The surface that this binder covers, on a bacterial polymerase nucleotidyl transferase domain-containing protein, is assembled from several stretches of chain. A glutamate-rich helix runs into a loop that presents a leucine and open backbone groups. Nearby lie a second loop, bearing an arginine and an aspartate, and an N-terminal segment with two phenylalanines.

Target sequence: MVQEFDFNMMKISEIIKRVTQICRSLHVVRLDLFGSFATGTATSRSDVDFVVYGEVDHEALEEAVEKIDTLRKIDFFYYDEIENKYLLEDIKKYGKQIY

Starting design, a helical minibinder of 85 residues: SGEERRLVKKLTKDEERLHRRARRLILRIVAEIDDPEEIAREIAKAIRYLRDAGRLKVAEASLALALSAARERGVYRELVEALAQ

Here is the predicted structure of the unmutated complex.
Amino acid sequence: MVQEFDFNMMKISEIIKRVTQICRSLHVVRLDLFGSFATGTATSRSDVDFVVYGEVDHEALEEAVEKIDTLRKIDFFYYDEIENKYLLEDIKKYGKQIY
Amino acid sequence: SGEERRLVKKLTKDEERLHRRARRLILRIVAEIDDPEEIAREIAKAIRYLRDAGRLKVAEASLALALSAARERGVYRELVEALAQ
Repeated sequence: MVQEFDFNMMKISEIIKRVTQICRSLHVVRLDLFGSFATGTATSRSDVDFVVYGEVDHEALEEAVEKIDTLRKIDFFYYDEIENKYLLEDIKKYGKQIY
Repeated sequence: SGEERRLVKKLTKDEERLHRRARRLILRIVAEIDDPEEIAREIAKAIRYLRDAGRLKVAEASLALALSAARERGVYRELVEALAQ
């Protein structure tokens, strides 16, 4: 029987689903997809970027996300902590709300 | 491995997190796949992905782990050959 294990075949939709489940379990009030996957410019090498709204235990989020079986880097922007107005404008313009 | 541990000391926190995921996946490949050439191909794909994504230090630490794990599993030659492609 051919083994079907392939660490690199996790679809972006499954990564998004798992991050969403983790964020909901941590009571994140809103989650956006951001960056190249939100703008349609992502490649097979792109990071997966998310914007997290409201209070969250940052270490709990990172610990849970670490267990996702992907070699893609998963990055979080914490909306309430962002001071850079250009980044805030980009999030509003290009972010895609997940929930 | 000792070489892996030496290289991990040079990583940032974010790089260590990515390395821990890479380590878990490489060890799973070695444990769960029976065919030596498939083990080698899957590990080589992981290392090349990390290099191509610009994660060079993570790739180096992960390679050190992979060589040690392949030796223990008896697939060292297959891995060296897959990496040489």

All structures and binding effects here are computed predictions, and experiments might show otherwise.

At the outset, the binder's second helix turns a row of arginines toward the acidic helix and the loop after it, while its third helix lies by the target's R45 and N-terminal segment. Each variant is made from the best design so far, the incumbent, and compared with it.

The first variant combines R20→V, R24→E and R28→D in helix 2, and is predicted to bind far worse. In the incumbent, R20 forms a salt bridge with the target's E66, R24 and R28 both pair with its D69, and R24 also hydrogen-bonds to its backbone. The variant cannot be placed reliably, probably because it removes these links and sets carboxylates against an acidic surface.

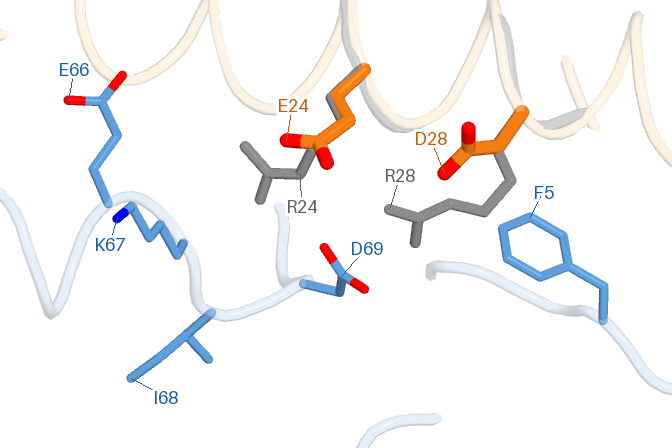
R24→E and R28→D laid onto the earlier pose near target E66, K67 and D69, with old side chains gray, new ones orange and target residues blue. In every panel, a dashed line is a polar contact in that particular model; the text follows the consensus of the predictions, so the two can differ.

Y49→F, in helix 3, comes out ahead in the prediction and is carried forward. The tyrosine rests against the target's N8, R45 and L71 and hydrogen-bonds to the backbone of its S44. Phenylalanine gives up N8 and S44, keeps R45 and L71, and reaches the target's R72. Without a hydroxyl to satisfy, the ring may settle better among the leucine and the arginine stems.

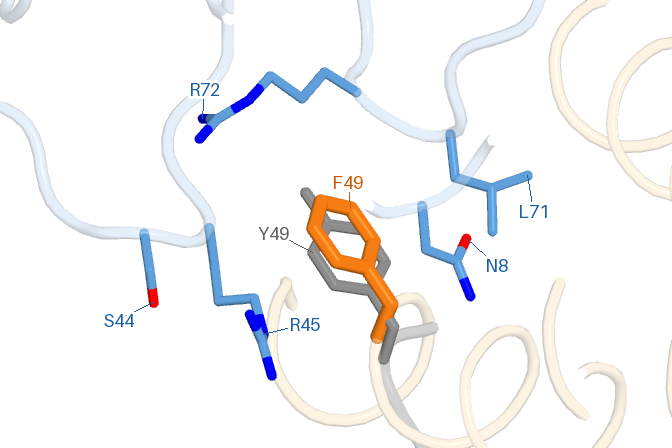
Y49→F among target N8, S44, R45, L71 and R72.

With R28→Q in helix 2 and E42→Q and K45→G in helix 3, predicted binding is stronger, and all three join the incumbent. Position 28 trades its salt bridge to target D69 for contact with target F7 and a hydrogen bond to N8. Where E42 sits near the like charge of target D6, Q42 hydrogen-bonds to that side chain and to the backbone of D6 and F7. G45 only grazes target F5, which the binder's A46 now contacts. Relief of repulsion plausibly helps, though no substitution is tested alone.

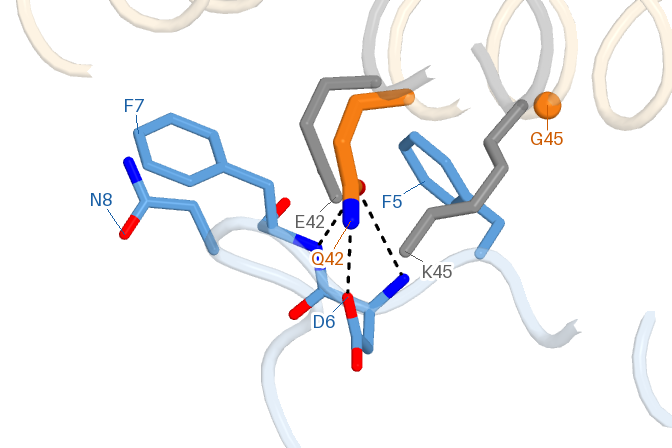
E42→Q and K45→G beside target F5, D6, F7 and N8.

G45→A, A46→S and L50→S, all in helix 3, together underperform by a wide margin in silico. Position 46 exchanges packing against target F5 for a hydrogen bond to target N8, and the binder's positions 50 and 18 both lose touch with target L71. The serines may be too polar for these sites, or the added methyl at 45 may disturb the fit.

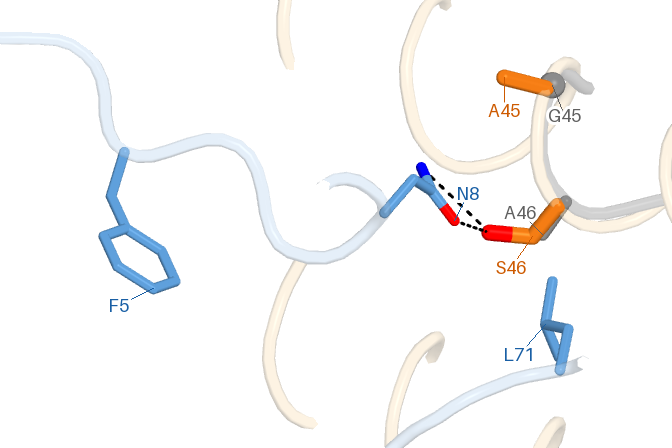
A46→S and G45→A with target F5, N8 and L71.

A variant with R21→Y in helix 2 and L50→V and A53→N in helix 3 comes out far behind in the prediction. The incumbent's R21 lies against target E66 and hydrogen-bonds to the backbone of target T70 and R72, whereas L50 and A53 make only glancing contact. Loss of the arginine is the natural suspect, but the variant has no dependable modelled complex to inspect.

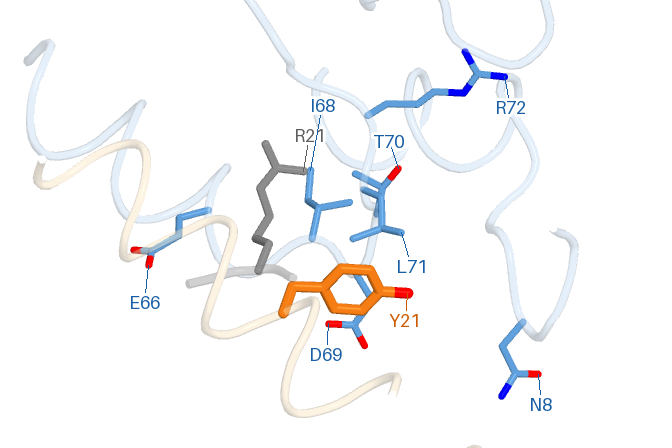
R21→Y near target E66, T70, L71 and R72.

Pairing R21→T with A53→W makes predicted binding much weaker, and again the binder's placement is uncertain. Threonine is probably too short to reach the backbone that R21 holds, and tryptophan may crowd the spot where alanine brushes target R45. The two effects cannot be separated.

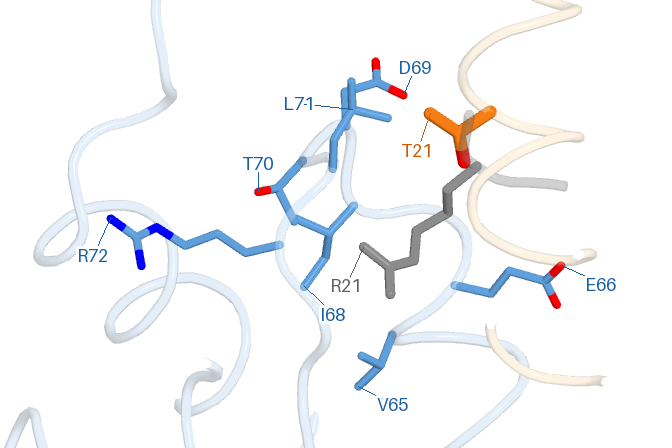
R21→T near target E66 and the loop from I68 to R72.

The combination of Q28→K, Q42→E and F49→Y is predicted to bind worse. K28 recovers the salt bridge to target D69, and Y49 the hydrogen bond to target S44. However, both glutamines' hydrogen bonds to the N-terminal segment disappear, as does the ring's packing against target M9, R45 and R72. The recovered contacts seem worth less than those they displace.

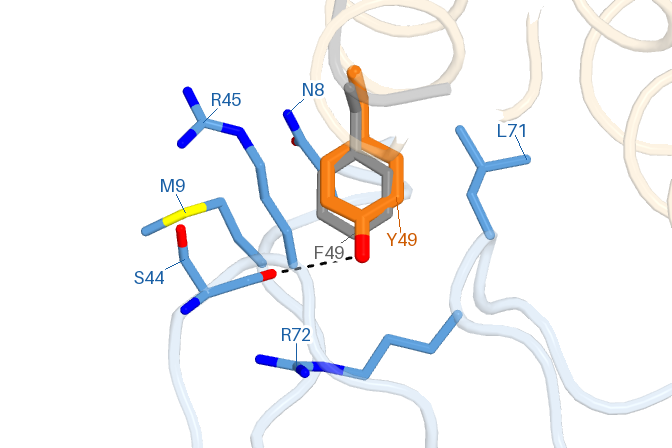
F49→Y among target M9, S44, R45, L71 and R72.

R24→E, F49→Y and A53→L together underperform heavily in silico. No reliable bound arrangement emerges, so the cause must be inferred. The binder's R24 pairs with target D69 and hydrogen-bonds to the backbone of target E66, K67 and I68, and a glutamate side chain can take over neither role. The other two substitutions may add to the cost.

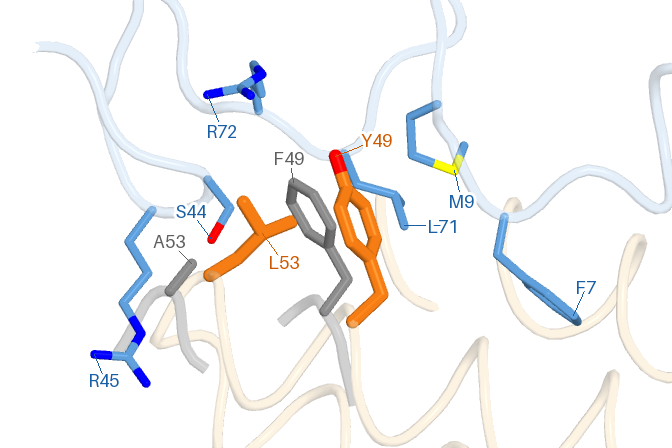
F49→Y and A53→L with target M9, S44, R45 and L71.

R21→Y on its own is predicted to bind far worse. The tyrosine lies against the target's D69, T70 and L71 but makes neither of the arginine's backbone hydrogen bonds, and the binder's R20 and R24 each lose a contact with target E66. This isolates position 21, and suggests that covering the loop is no substitute for the hydrogen bonds a guanidinium group donates to it.

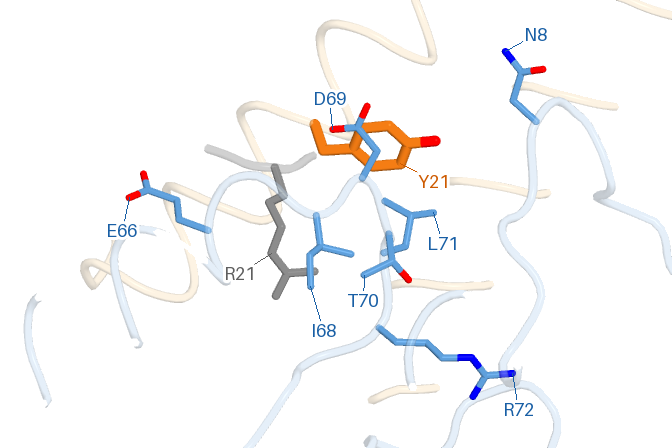
R21→Y with target E66, D69, T70, L71 and R72.

Predicted binding is weaker with L18→I in helix 2 and D52→E in helix 3. Position 18 shifts from target L71 to K73, while the longer acid at 52 keeps the salt bridge to target R45. The binder's R24 also loses its hold on target K67. A β-branched side chain may fit poorly beside L71, though the glutamate could share responsibility.

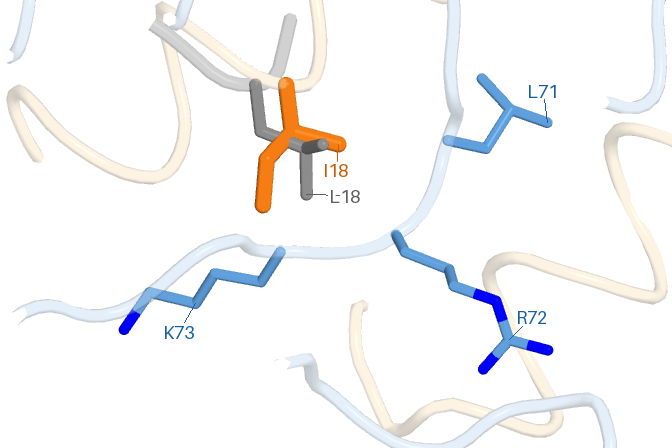
L18→I beside target L71, R72 and K73.

D52→L comes out behind in the prediction. Leucine still lies against the target's R45 but cannot form the aspartate's salt bridge, and the binder's L25 loses contact with target N8. Charge appears to contribute something here that packing does not replace.

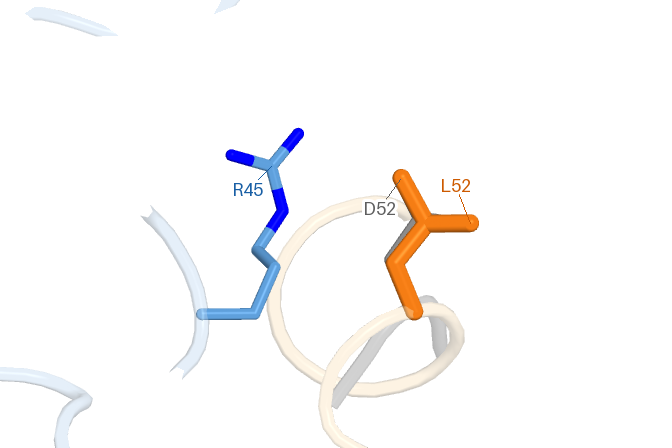
D52→L next to target R45.

The helix 3 pair E38→D and Q42→R underperforms in silico. Shortening residue 38 withdraws a negative charge from target D6, but R42 only skims target F5 and F7 and makes none of the glutamine's hydrogen bonds. The binder's Q28 also lets go of target F7 and N8. Any electrostatic gain seems outweighed by a looser grip on this segment.

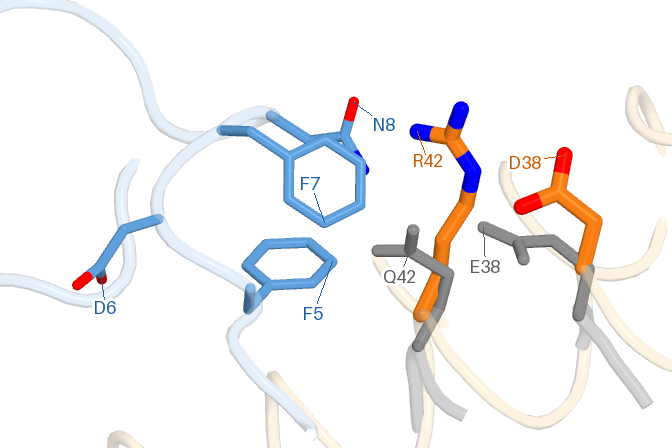
Q42→R and E38→D beside target F5, D6, F7 and N8.

With D52→M, the design is predicted to bind worse. Like leucine, methionine keeps contact with target R45 and forfeits the salt bridge. That a flexible hydrophobic chain and a branched one both fall behind points to the missing charge more than to shape.

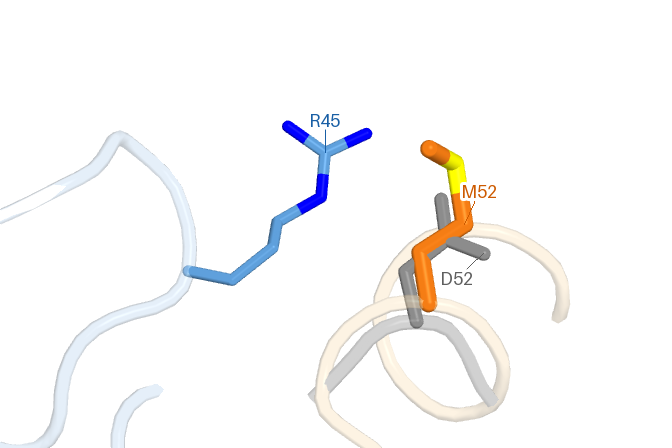
D52→M next to target R45.

R17→K, in helix 2, gives weaker predicted binding. The arginine rests against target E62, and the lysine forms a salt bridge with the same residue, while the binder's L25 parts from target N8. These contacts do not readily explain the result.

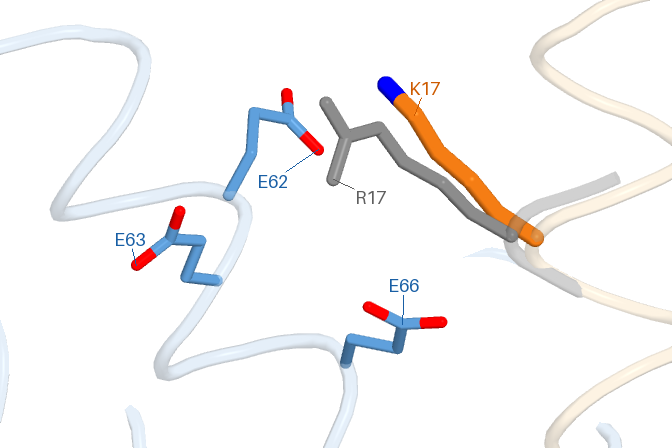
R17→K facing target E62, E63 and E66.

R17→Y, together with R55→Q in the loop after helix 3, outperforms the incumbent in silico and replaces it. The tyrosine spreads across the target's E62, E63 and E66 and hydrogen-bonds to E63, and the binder's R20 moves its salt bridge from E66 to E63. Q55 gives up a salt bridge to target D47 and keeps only marginal contact. Broader coverage of the acidic helix is a plausible source of the gain, although neither substitution is isolated.

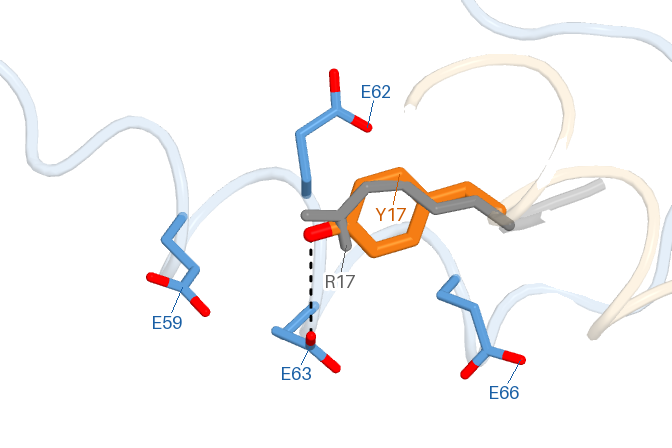
R17→Y facing target E59, E62, E63 and E66.

K13→P and E32→Q in helix 2, with D34→E in the following loop, come out behind in the prediction. Positions 13 and 34 have no lasting target contact before or after. Position 32 loosens against target F7, and the binder's L25 gains F7 but leaves target D69 and T70. Proline may distort the helix, although the contacts do not establish this.

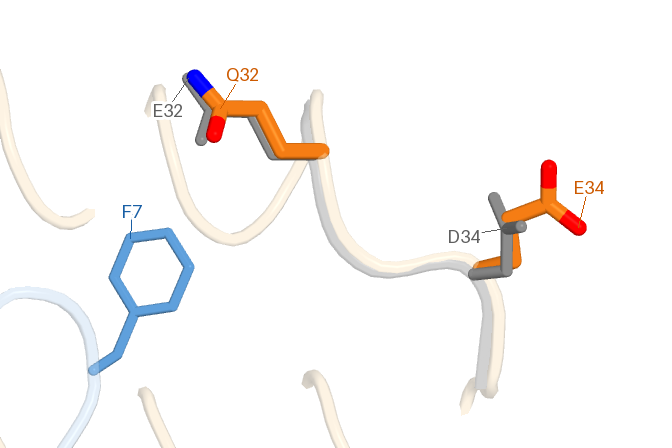
E32→Q and D34→E with target F7.

Q55→E is predicted to bind far worse. A neutral amide at the edge of the interface becomes a carboxylate close to target D47. The binder's L25 also loses target D69 and T70, and its R41 loses target Q3. Since the side chain scarcely changes in size, charge repulsion is the likely cause.

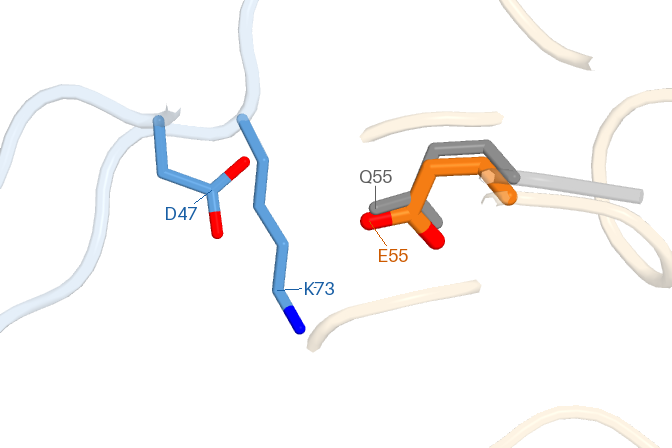
Q55→E near target D47 and K73.

The best design overall carries R17→Y, R28→Q, E42→Q, K45→G, Y49→F and R55→Q. It is predicted to bind far better than the starting design, and its interface is modelled with confidence.

Final sequence: SGEERRLVKKLTKDEEYLHRRARRLILQIVAEIDDPEEIARQIAGAIRFLRDAGQLKVAEASLALALSAARERGVYRELVEALAQ

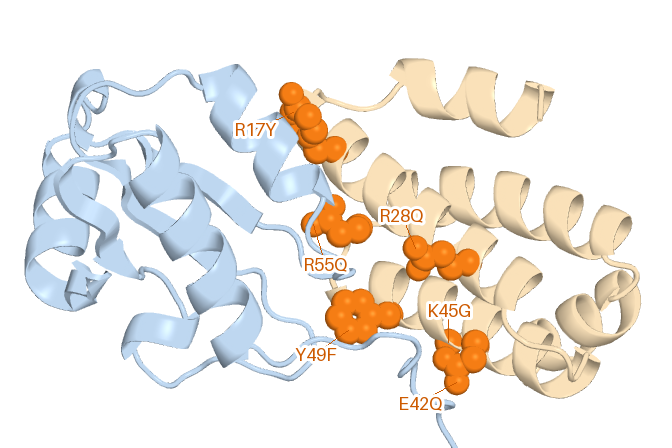
The final complex, with the target pale blue, the binder pale orange and side chains that differ from the start as orange spheres.

Against this target, the predictions favor a binder with arginines at 21 and 24, which hydrogen-bond to the target's backbone between E66 and R72, with R24 also pairing with its acidic side chains. The evidence is direct for position 21 and comes from combined substitutions for 24. Along the acidic helix, the favored design has a tyrosine at 17 and an arginine at 20. Around target L71 it has nonpolar side chains: leucines at 18 and 25, and phenylalanine in preference to tyrosine at 49. The target's N-terminal segment appears best served by neutral, hydrogen-bonding glutamines at 28 and 42 and small residues at 45 and 46, and its R45 by an aspartate at 52.

The predictions disfavor acids facing target D69 or D47, hydrophobic replacements at binder position 52, and exchanging the backbone hydrogen bonds of the binder's R21 for packing alone.